# Pairing with a Strand: Binder Design Against a Hydrogenase Maturation Protease

## The target and its site

The target is a hydrogenase maturation protease from Chloroflexota, possibly a single domain of it. Enzymes of this family trim the tail of a hydrogenase's large subunit once its metal center is in place.

Target sequence: MPREASSREKESRPSILIVGMGNTLMSDEGVGVHIVEAMRDRNLPENVELLDGGTASADLLDSLGHRDKVIILDAVKGGNEPGTLYRFSRDDVALQSQKLLSLHQVSLLETLAMADLLGCLPRQIVIFGIEPRKVDWGLELSPEVAGVVPRVIELVLGECQ

The partner is a 93-residue minibinder.

Starting binder sequence: MSSGEIIDAKELREQFLRRNPDAEVFRTNTGIFVFISKDGNLHPGLSKTMPEPIVDLTLEDDAELFRLLREVVENPTPEAFEALKELLRSKRR

Backbone model:
């Protein structure tokens, strides 16, 4: 358990954090976590850390510290075709454009707002959103959403250069 | 047609407003925005690019905003939406 980052740990902490959000028991709502888990099999740059944020909401605020860049992956119900991709930046974040919010999206917004208030927000934040087809009980991504995962991984890796 | 095109926050907001021309916008002094349509469609987010804040929240009011957002998620009743709107309207400058 990290208690507090030492001076050496802060200097060596990976400068880029990639966080997958969502609930993998709810089909496409877990897409952010599925992407992070798929990336664990990749040969990643040394300055990149992966985090399953769907199970570590309290750790997310702490995990944002001392990063040059944070990349967040989540499902976004924007009202477009399933598999549609969204990219938001630090200064203009939108999480949903329909009736249904999810609790983790409210928590993400609250975490970002709190981090900003505390002066802890990284200089660069990128959110990639993926339009879901199915958000009911299920362990697998829909075909449309699964089909865009490789492209999202390429986009995320492009952000790490 | 593939949905390979990447949509940014401005485009998504414009799409929301086209679908919800009756939407009311609130932007807080803490940078949170909420678009709320009469039909209960929501478009919340965080923005540093909008001009002067139009809703002046205290720290307690910010916590209440997130509590009400969670209430709308868990229990999307007219009463829950009205409570959210009332908070934001009561603090509008």
């Amino acid at each position: 358990m990290p208690r507090e980052a030492s001076s050496r740990e802060k200097e060596s902490r990976p400068s880029i954090l990639i966080v997958g959000m969502g609930n993998t028991l709810m089909s496409d709502e877990g897409v952010g976590v599925h992407i992070v888990e798929a990336m664990r099999d990749r040969n990643l740059p040394e300055n990149v850390e992966l985090l399953d944020g769907g199970t570590a909401s309290a750790d997310l605020l702490d995990s944002l510290g001392h990063r040059d860049k944070v990349i967040i992956l989540d499902a976004v119900k924007g009202g477009n075709e399933p598999g549609t991709l969204y990219r938001f930046s630090r200064d203009d974040v939108a999480l949903q454009s329909q009736k249904l919010l999810s609790l983790h999206q409210v928590s993400l917004l609250e975490t970002l707002a709190m981090a900003d208030l505390l002066g802890c927000l990284p200089r660069q934040i990128v959110i990639f959103g993926i339009e879901p087809r199915k958000v009911d009980w299920g362990l697998e991504l829909s075909p449309e959403v699964a089909g865009v995962v490789p492209r999202v991984i390429e986009l995320v890796l492009g952000e790490c250069q | 047609m593939s949905s390979g095109e990447i949509i940014d926050a401005k485009e998504l907001r414009e799409q929301f407003l086209r679908r919800n021309p009756d939407a009311e916008v609130f932007r807080t002094n803490t940078g949170i925005f909420v678009f709320i349509s009469k039909d209960g469609n929501l478009h919340p987010g965080l923005s540093k690019t909008m001009p002067e804040p139009i809703v002046d929240l205290t720290l307690e009011d910010d916590a209440e905003l997130f509590r009400l957002l969670r209430e709308v998620v868990e229990n999307p009743t007219p009463e829950a939406f009205e409570a959210l709107k009332e908070l934001l309207r009561s603090k509008r400058r």

Structures and binding outcomes alike are computed here, not measured, and whether any of these designs really binds is unknown.

The site has three parts. Target strand residues Thr84 to Ser97 offer a backbone to pair with, plus a mixed surface: greasy at Tyr86, Phe88 and Ala94, acidic at Asp91 and Asp92. A loop at target Gly78 to Asn80 lies to one side. A target helix, Leu103 to Leu117, presents Val106, Leu109, Leu112 and Ala113, with Glu110 and Asp116 among them.

The starting binder meets this site with an N-terminal loop, a first helix, a third strand that runs along the target's strand, and a second helix set against the target's helix. Each round below edits the parent sequence, the best design so far. Try to guess each outcome before reading on.

## The N-terminal loop and the first helix

Round 1 makes p.Ile6Ser/p.Leu42Ile. Binder Ile6, in the loop, nestles against target Leu85, Tyr86, Arg87 and Leu155; binder Leu42, on strand 3, pairs backbone to backbone with target Gln98. If you make both edits in this binder, predicted binding to the target goes down sharply, and the parent sequence stays. The model no longer places the binder reliably, so there are no new contacts to read. Serine's small polar side chain probably suits that greasy patch poorly, but the edits are not separated.

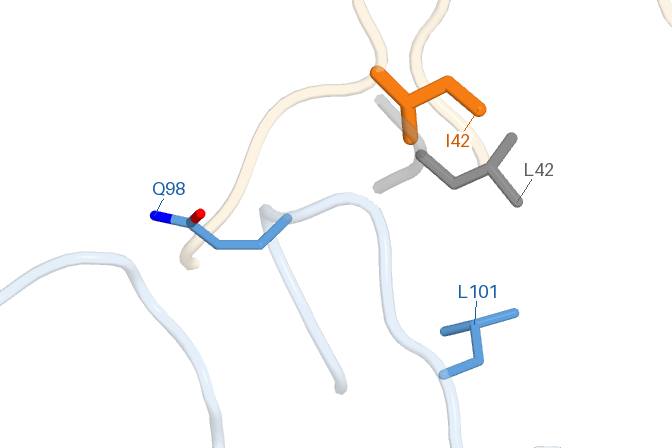
Close-up of p.Leu42Ile laid onto the earlier design's pose, with the old side chain gray, the new one orange and target residues Gln98 and Leu101 blue. Throughout, dashed lines are the polar contacts of just the one model drawn; only those that persist from model to model count as bonds in the text.

Round 2 makes p.Asp8Arg/p.Phe16Tyr. Binder Asp8 only grazes target Arg87 and Phe88; binder Phe16, on helix 1, rests on target Ser97. It would seem that the pair leaves predicted affinity for the target far lower, so the parent sequence is kept. Again no dependable pose emerges. One plausible cause is that Arg8 puts a positive charge near target Arg87, though Tyr16 may matter as much.

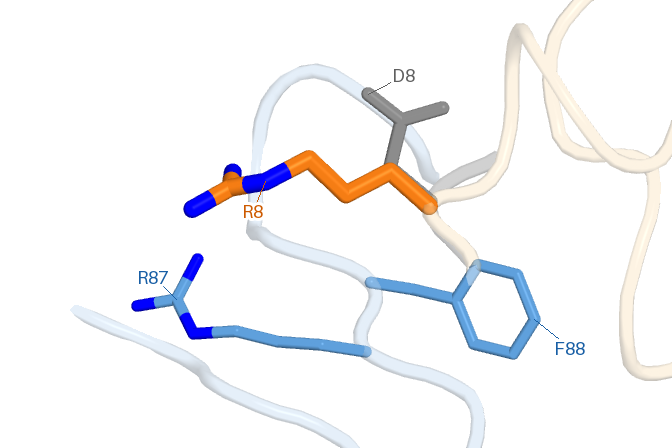
Close-up of p.Asp8Arg beside target residues Arg87 and Phe88.

Round 3 makes p.Gln15Phe alone. Binder Gln15, on helix 1, hydrogen-bonds to target Asn80. Binder with p.Gln15Phe — a far weaker predicted hit than the running best, and it is set aside. The placement is unreliable here too. Phenylalanine cannot replace the side-chain hydrogen bond, which probably matters beside a polar asparagine.

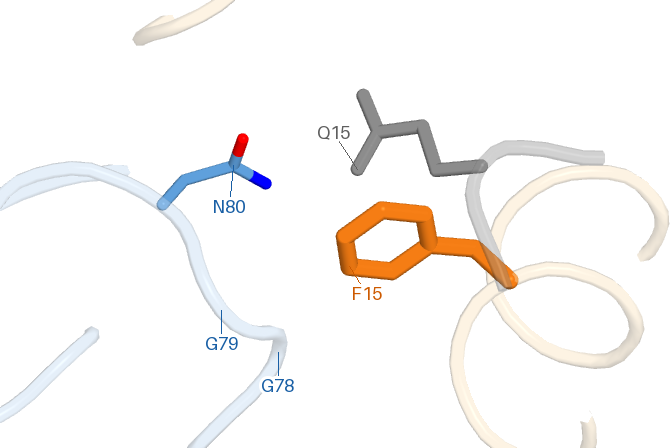
Close-up of p.Gln15Phe near target residues Gly78, Gly79 and Asn80.

## The loop after strand 3, and its neighbors

Round 4 makes p.Lys48Arg. Binder Lys48 pairs through its backbone with target Asp91, touches that residue, and forms a salt bridge with target Asp116. It is through p.Lys48Arg that the binder is modified, and its predicted affinity for the target rises. Arg48 joins the parent sequence. It keeps all of those contacts despite lying close to target Arg90, and binder Arg19 gains a hydrogen bond to target Asn80. Arginine's larger charged group may simply suit this acidic corner better.

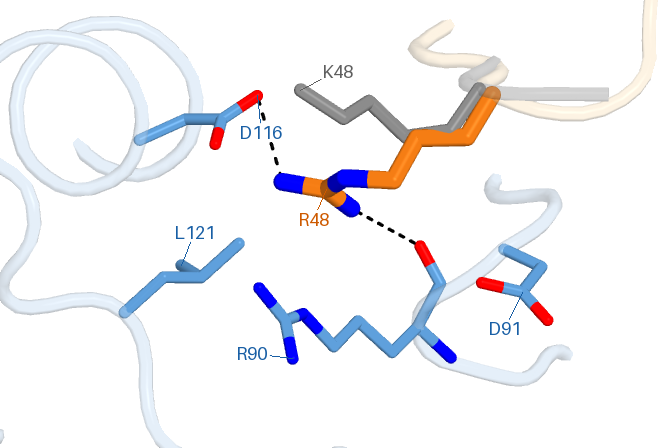
Close-up of p.Lys48Arg with target residues Arg90, Asp91, Asp116 and Leu121.

Round 5 makes p.Leu12Val. Binder Leu12, on helix 1, sits against target Gly78, Tyr86 and Phe88. If you make this edit, predicted binding to the target goes down, and Leu12 stays. Val12 still meets Tyr86 and Phe88 and adds Ala94, but gives up Gly78; the Arg19 bond to target Asn80 also disappears. The smaller side chain probably covers less of this greasy surface.

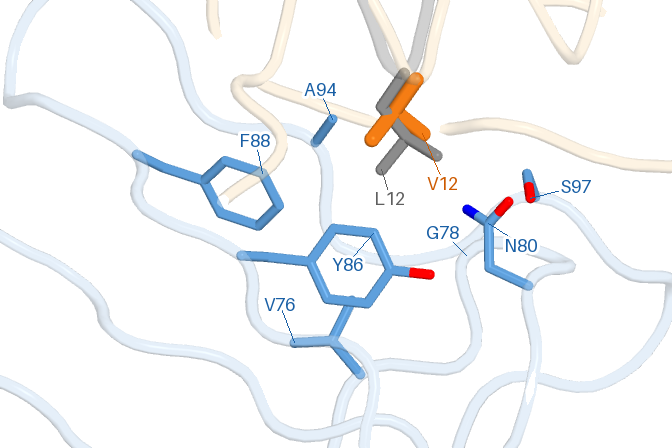
Close-up of p.Leu12Val with target residues Val76, Gly78, Asn80, Tyr86, Phe88, Ala94 and Ser97.

Round 6 makes p.Met1Tyr/p.His43Thr. Binder Met1 has no lasting contact with the target, and binder His43, on strand 3, lightly touches target Ala94 and Gln96. It would seem that these edits leave predicted affinity for the target lower, so neither is carried forward. Tyr1 still finds no partner, while Thr43 rests on Gln96. Losing histidine's larger ring could contribute, but the contacts explain little and the edits are not separated.

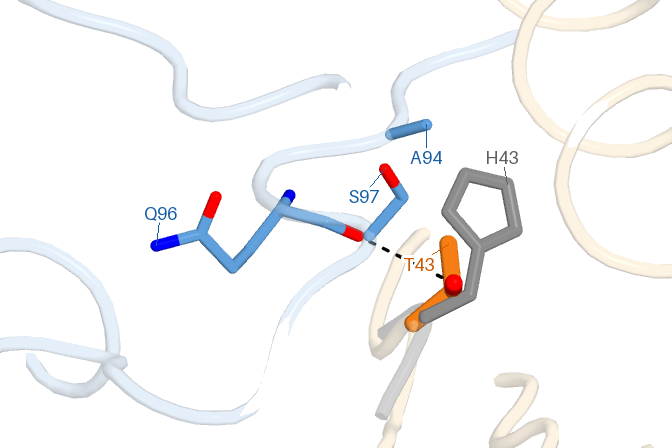
Close-up of p.His43Thr with target residues Ala94, Gln96 and Ser97.

Round 7 makes p.Ser47Tyr. Binder Ser47, on strand 3, hydrogen-bonds to target Asp92. Binder with p.Ser47Tyr — a far weaker predicted hit than the running best, so Ser47 remains. Tyr47 lies against Asp92 without that hydrogen bond. Elsewhere, binder Arg13 loses its salt bridge with target Asp92, and binder Phe33 its contact with target Ala94. The likely culprit is bulk, where a small polar residue had fitted.

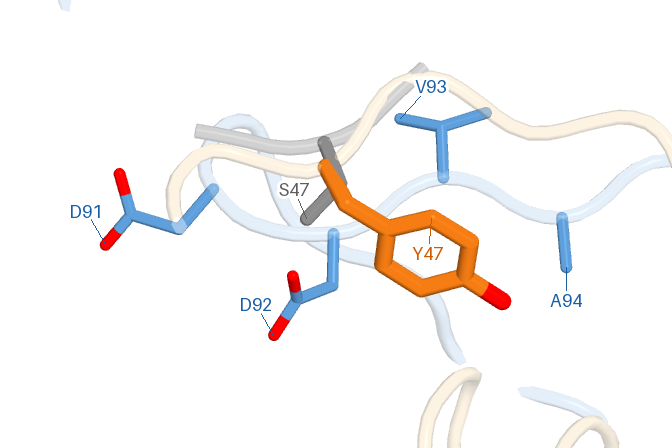
Close-up of p.Ser47Tyr with target residues Asp91, Asp92, Val93 and Ala94.

## The second helix and the strand's glycine

Round 8 makes p.Thr49Val/p.Arg70Lys. Binder Thr49 hydrogen-bonds to target Asp92. Binder Arg70, on helix 2, covers target Leu103 and Val106, hydrogen-bonds to Ser107 and forms a salt bridge with Glu110. It is through this pair that the binder is modified, and its predicted affinity for the target falls steeply. The parent sequence stands. No pose can be trusted, but valine certainly cannot supply threonine's side-chain hydrogen bond; how much Lys70 adds to the loss is unknown.

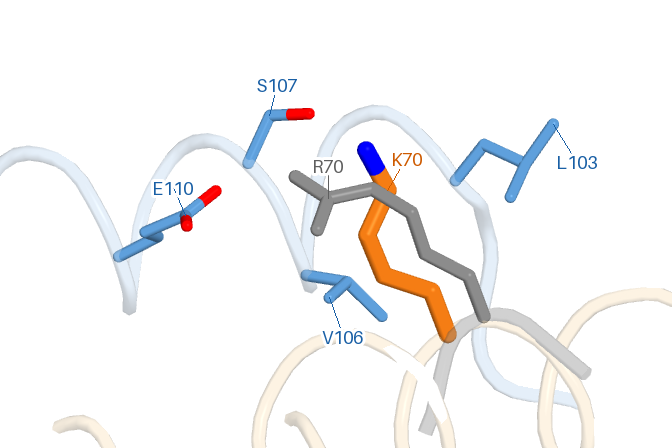
Close-up of p.Arg70Lys laid onto the earlier design's pose, with target residues Leu103, Val106, Ser107 and Glu110.

Round 9 makes p.Phe16Tyr/p.Gly45Lys. In the current parent, binder Phe16 has no lasting target contact, and binder Gly45, on strand 3, just brushes target Val93, Ala94 and Leu109. If you make these edits together, predicted binding to the target goes down a long way, and both are dropped. The pose is again unreliable. Lys45 brings length and charge to a mostly greasy spot, a likely problem. Tyr16 has now appeared in two heavy losses, yet never alone.

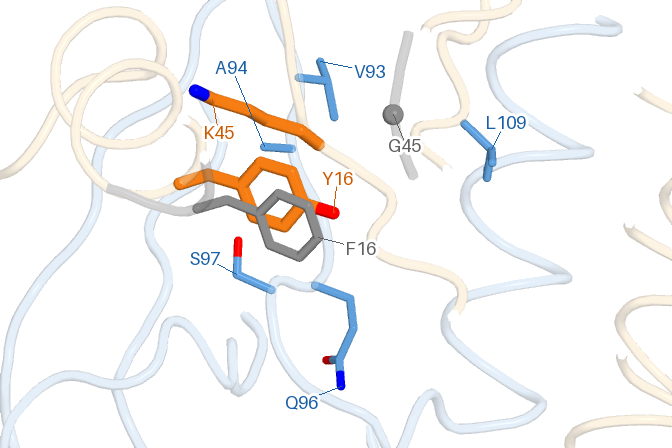
Close-up of p.Gly45Lys and p.Phe16Tyr laid onto the earlier design's pose, with target residues Val93, Ala94, Gln96, Ser97 and Leu109.

## Charges facing the acidic turn

Round 10 makes p.Arg13Phe. Binder Arg13, on helix 1, forms a salt bridge with target Asp92. It would seem that p.Arg13Phe leaves predicted affinity for the target lower, so Arg13 stays. Phe13 settles on target Ala94 instead, while binder Phe33 loses its own contact there. The missing positive charge opposite Asp92 is the probable reason.

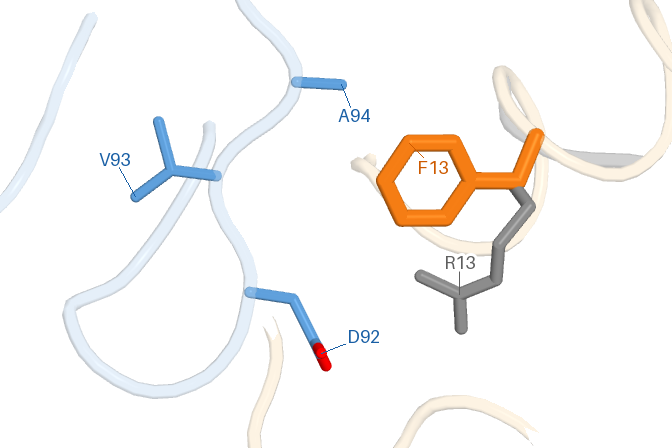
Close-up of p.Arg13Phe with target residues Asp92, Val93 and Ala94.

Round 11 makes p.Gly4Asp, in the N-terminal loop, where binder Gly4 has no lasting target contact in the current parent. Binder with p.Gly4Asp — a comparable predicted hit to the running best, and the parent sequence is unchanged. Asp4 touches nothing on the target either, which fits the flat result. Binder Leu59 gains target Leu117, while Arg19 loses its bond to Asn80.

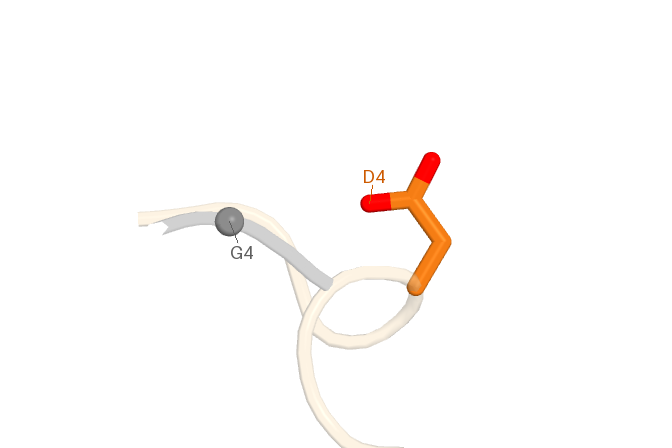
Close-up of p.Gly4Asp, the old binder laid onto the new pose, with no target residue close enough to be drawn.

Round 12 makes p.Arg48Asp/p.Thr49Asp. Binder Arg48 has its salt bridge with target Asp116 and its backbone pairing with Asp91; binder Thr49 hydrogen-bonds to target Asp92. It is through this double edit that the binder is modified, and its predicted affinity for the target falls. Arg48 and Thr49 are retained. Asp48 keeps the backbone pairing but loses the salt bridge, and Asp49 has no lasting contact. Negative charge added beside target acids probably repels, though the two positions are not separated.

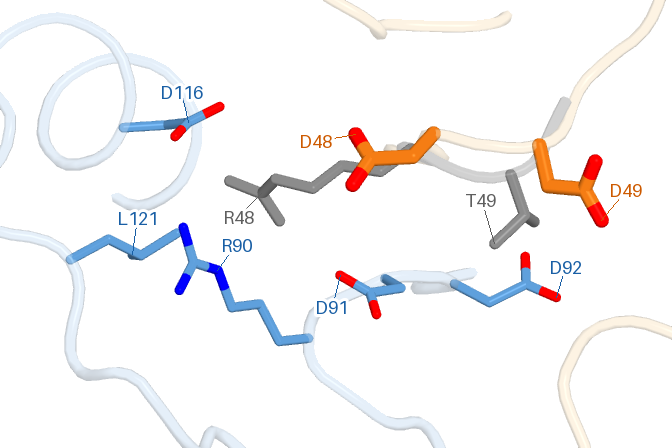
Close-up of p.Arg48Asp and p.Thr49Asp with target residues Arg90, Asp91, Asp92, Asp116 and Leu121.

## Strand 3, side chains and backbone

Round 13 makes p.Leu42Asn. In the current parent, binder Leu42 makes only slight contact with target Gln96 and Ser97. If you make this edit, predicted binding to the target goes down sharply, and Leu42 stays. Asn42 reaches nothing on the target, and the Arg13 salt bridge and the Phe33 contact vanish as well. Leucine's greasy character seems to matter here, more than its few direct contacts would suggest.

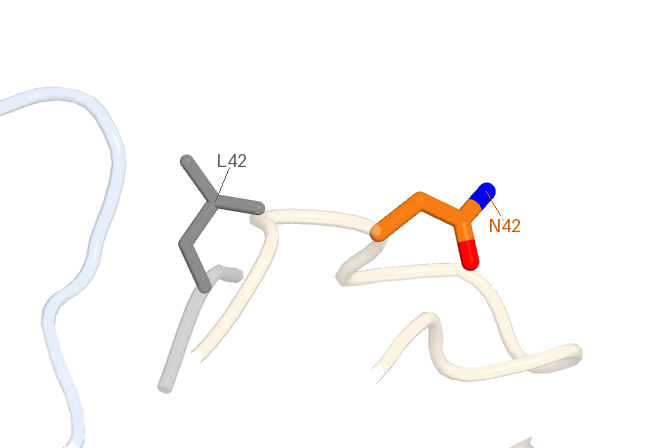
Close-up of p.Leu42Asn, the old binder laid onto the new pose, with no target residue close enough to be drawn.

Round 14 makes p.Pro44Ala/p.Asp62Val. Binder Pro44, on strand 3, pairs through its backbone with target Leu95 and touches Leu101; binder Asp62, on helix 2, has no lasting target contact. It would seem that the pair leaves predicted affinity for the target higher, and both edits enter the parent sequence. Ala44 keeps the backbone pairing but loses Leu101, and Val62 still touches nothing. Nearby, binder Leu12 and His43 gain target Gln96, and Phe66 gains Val106. Alanine is less rigid than proline, which may help a strand, but the credit cannot be divided.

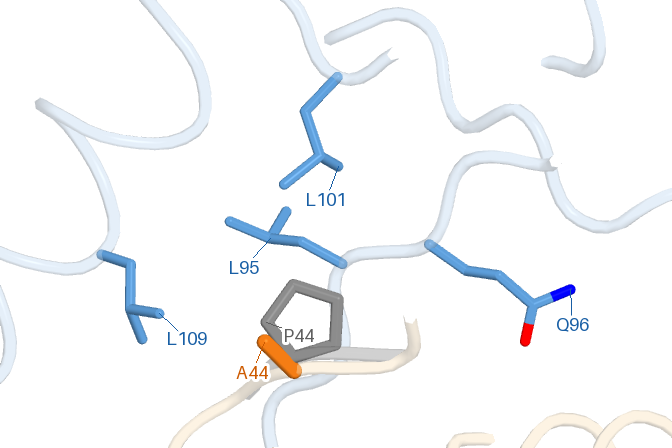
Close-up of p.Pro44Ala with target residues Leu95, Gln96, Leu101 and Leu109.

## The greasy faces of both helices

Round 15 makes p.Leu12Tyr/p.Phe66Leu. Binder Leu12 covers target Gly78, Tyr86, Phe88 and Gln96; binder Phe66, on helix 2, covers target Val106, Leu109, Glu110 and Ala113. Binder with both edits — a weaker predicted hit than the running best, and neither is kept. Tyr12 actually spreads further, adding Val76, Ala94 and Leu95 and a hydrogen bond to the backbone of Gln96. Leu66 retains only Glu110. The smaller side chain at 66 is the likelier weakness, but this round cannot prove it.

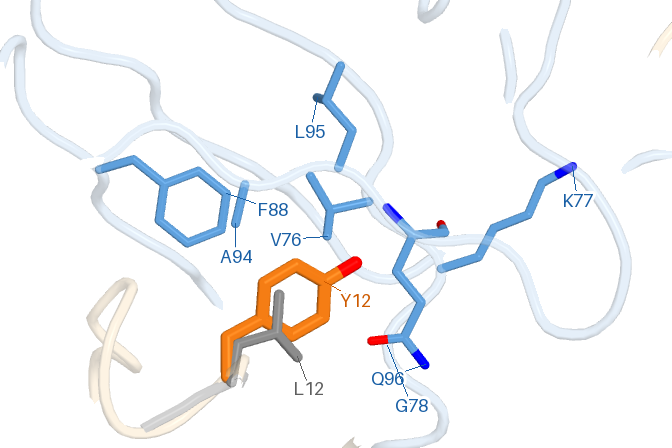
Close-up of p.Leu12Tyr with target residues Val76, Lys77, Gly78, Phe88, Ala94, Leu95 and Gln96.

Round 16 makes p.Phe33Ile. Binder Phe33, on strand 2, rests on target Ala94. It is through p.Phe33Ile that the binder is modified, and its predicted affinity for the target holds steady; the parent sequence keeps Phe33. Ile33 has no lasting target contact, while binder Ala9 gains Val93 and Arg48 a salt bridge with Asp91. The Ala94 contact probably contributes little.

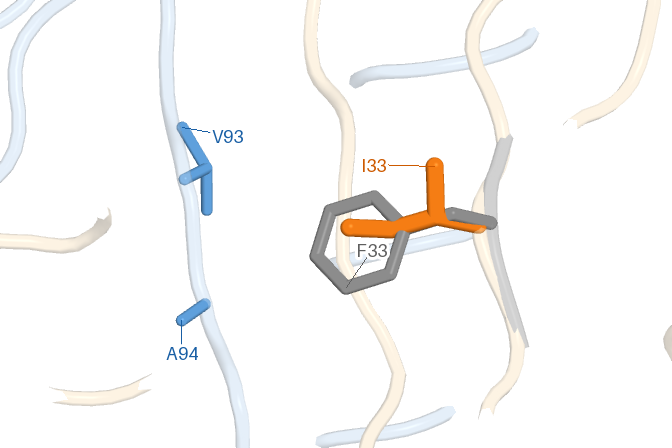
Close-up of p.Phe33Ile with target residues Val93 and Ala94.

Round 17 makes p.Asp8Glu/p.Gly40Ala. Binder Asp8 grazes target Arg87 and Phe88, and binder Gly40, on strand 3, grazes target Lys99. If you make these edits, predicted binding to the target stays put, and the parent sequence does too. Both new residues keep the same light touches. Glutamate preserves the negative charge near Arg87, which fits the quiet result.

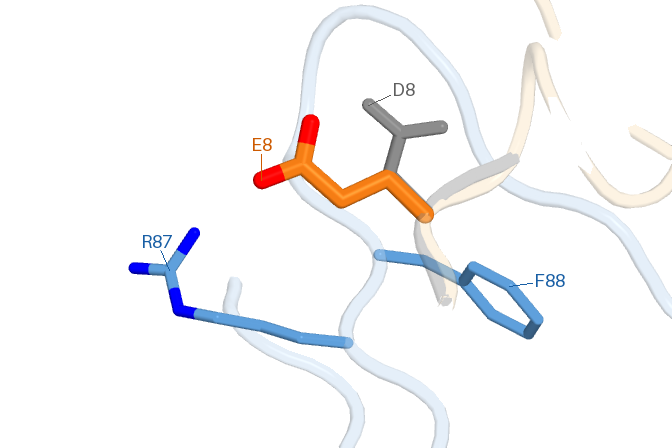
Close-up of p.Asp8Glu with target residues Arg87 and Phe88.

Round 18 makes p.Ala9Gly/p.Leu12Tyr. Binder Ala9, on helix 1, sits against target Phe88 and Asp92, and Leu12 covers the residues seen in Round 15. It would seem that this pair leaves predicted affinity for the target where it was, so neither edit is adopted. Gly9 has only faint contact, whereas Tyr12 reaches widely again and hydrogen-bonds to Gln96. Binder Ser47 and Thr49, however, lose their hydrogen bonds to Asp92. Gains and losses may cancel.

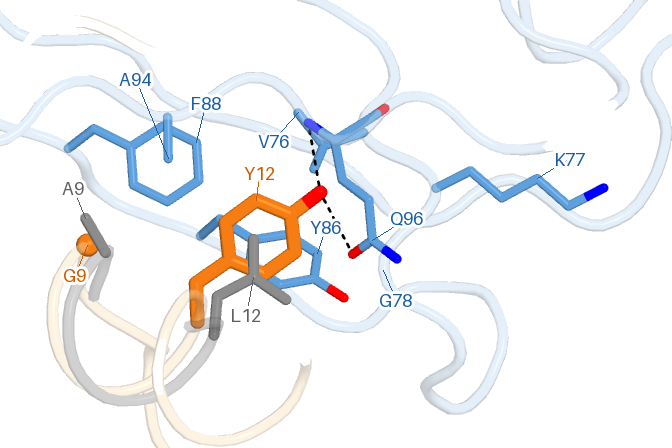
Close-up of p.Leu12Tyr and p.Ala9Gly with target residues Val76, Lys77, Gly78, Tyr86, Phe88, Ala94 and Gln96.

## The best design and what this target wants

The best design overall is the parent sequence from Round 14, carrying p.Lys48Arg/p.Pro44Ala/p.Asp62Val. It is predicted to bind better than the starting binder.

Final binder sequence: MSSGEIIDAKELREQFLRRNPDAEVFRTNTGIFVFISKDGNLHAGLSRTMPEPIVDLTLEDVAELFRLLREVVENPTPEAFEALKELLRSKRR

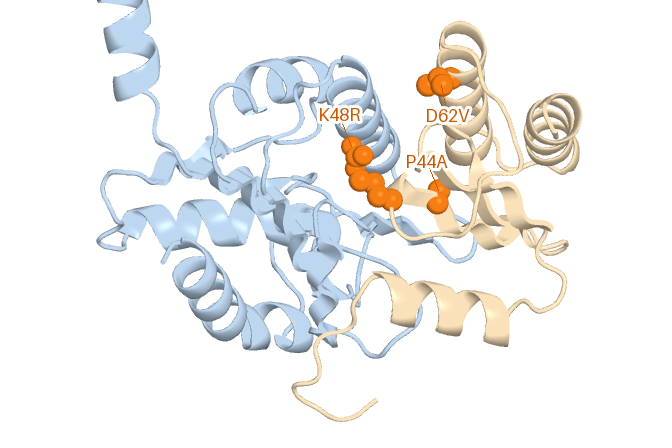
The whole final complex, target pale blue and binder pale orange, with the side chains that differ from the start shown as orange spheres.

The predictions favor a binder strand that pairs with the target's strand from Asp91 to Ser97. Along it, position 42 wants leucine: asparagine alone costs a great deal, and isoleucine fails only in company with Ser6. Position 44 accepts alanine, in a pair that helps. Position 47 wants a small polar side chain, not a bulky ring.

Around target Asp91, Asp92 and Asp116, positive charge is favored. Arginine suits position 48 better than lysine and is better than phenylalanine at 13. Acids at 48 and 49 are best avoided, though they were tried only together.

On helix 1, position 12 wants a good-sized greasy or aromatic side chain: valine is too little, while tyrosine's result depends on its partner. Position 15 should stay polar, facing target Asn80. On helix 2, a large aromatic at 66 and arginine at 70 look sensible against the target's helix, but neither has been tested alone. The same doubt covers Ile6, Phe16 and His43.

Positions 4 and 33 tolerate the single edits tried, and so look like places to change for other reasons. Position 8 tolerates glutamate alongside Ala40, but arginine there, paired with Tyr16, does badly.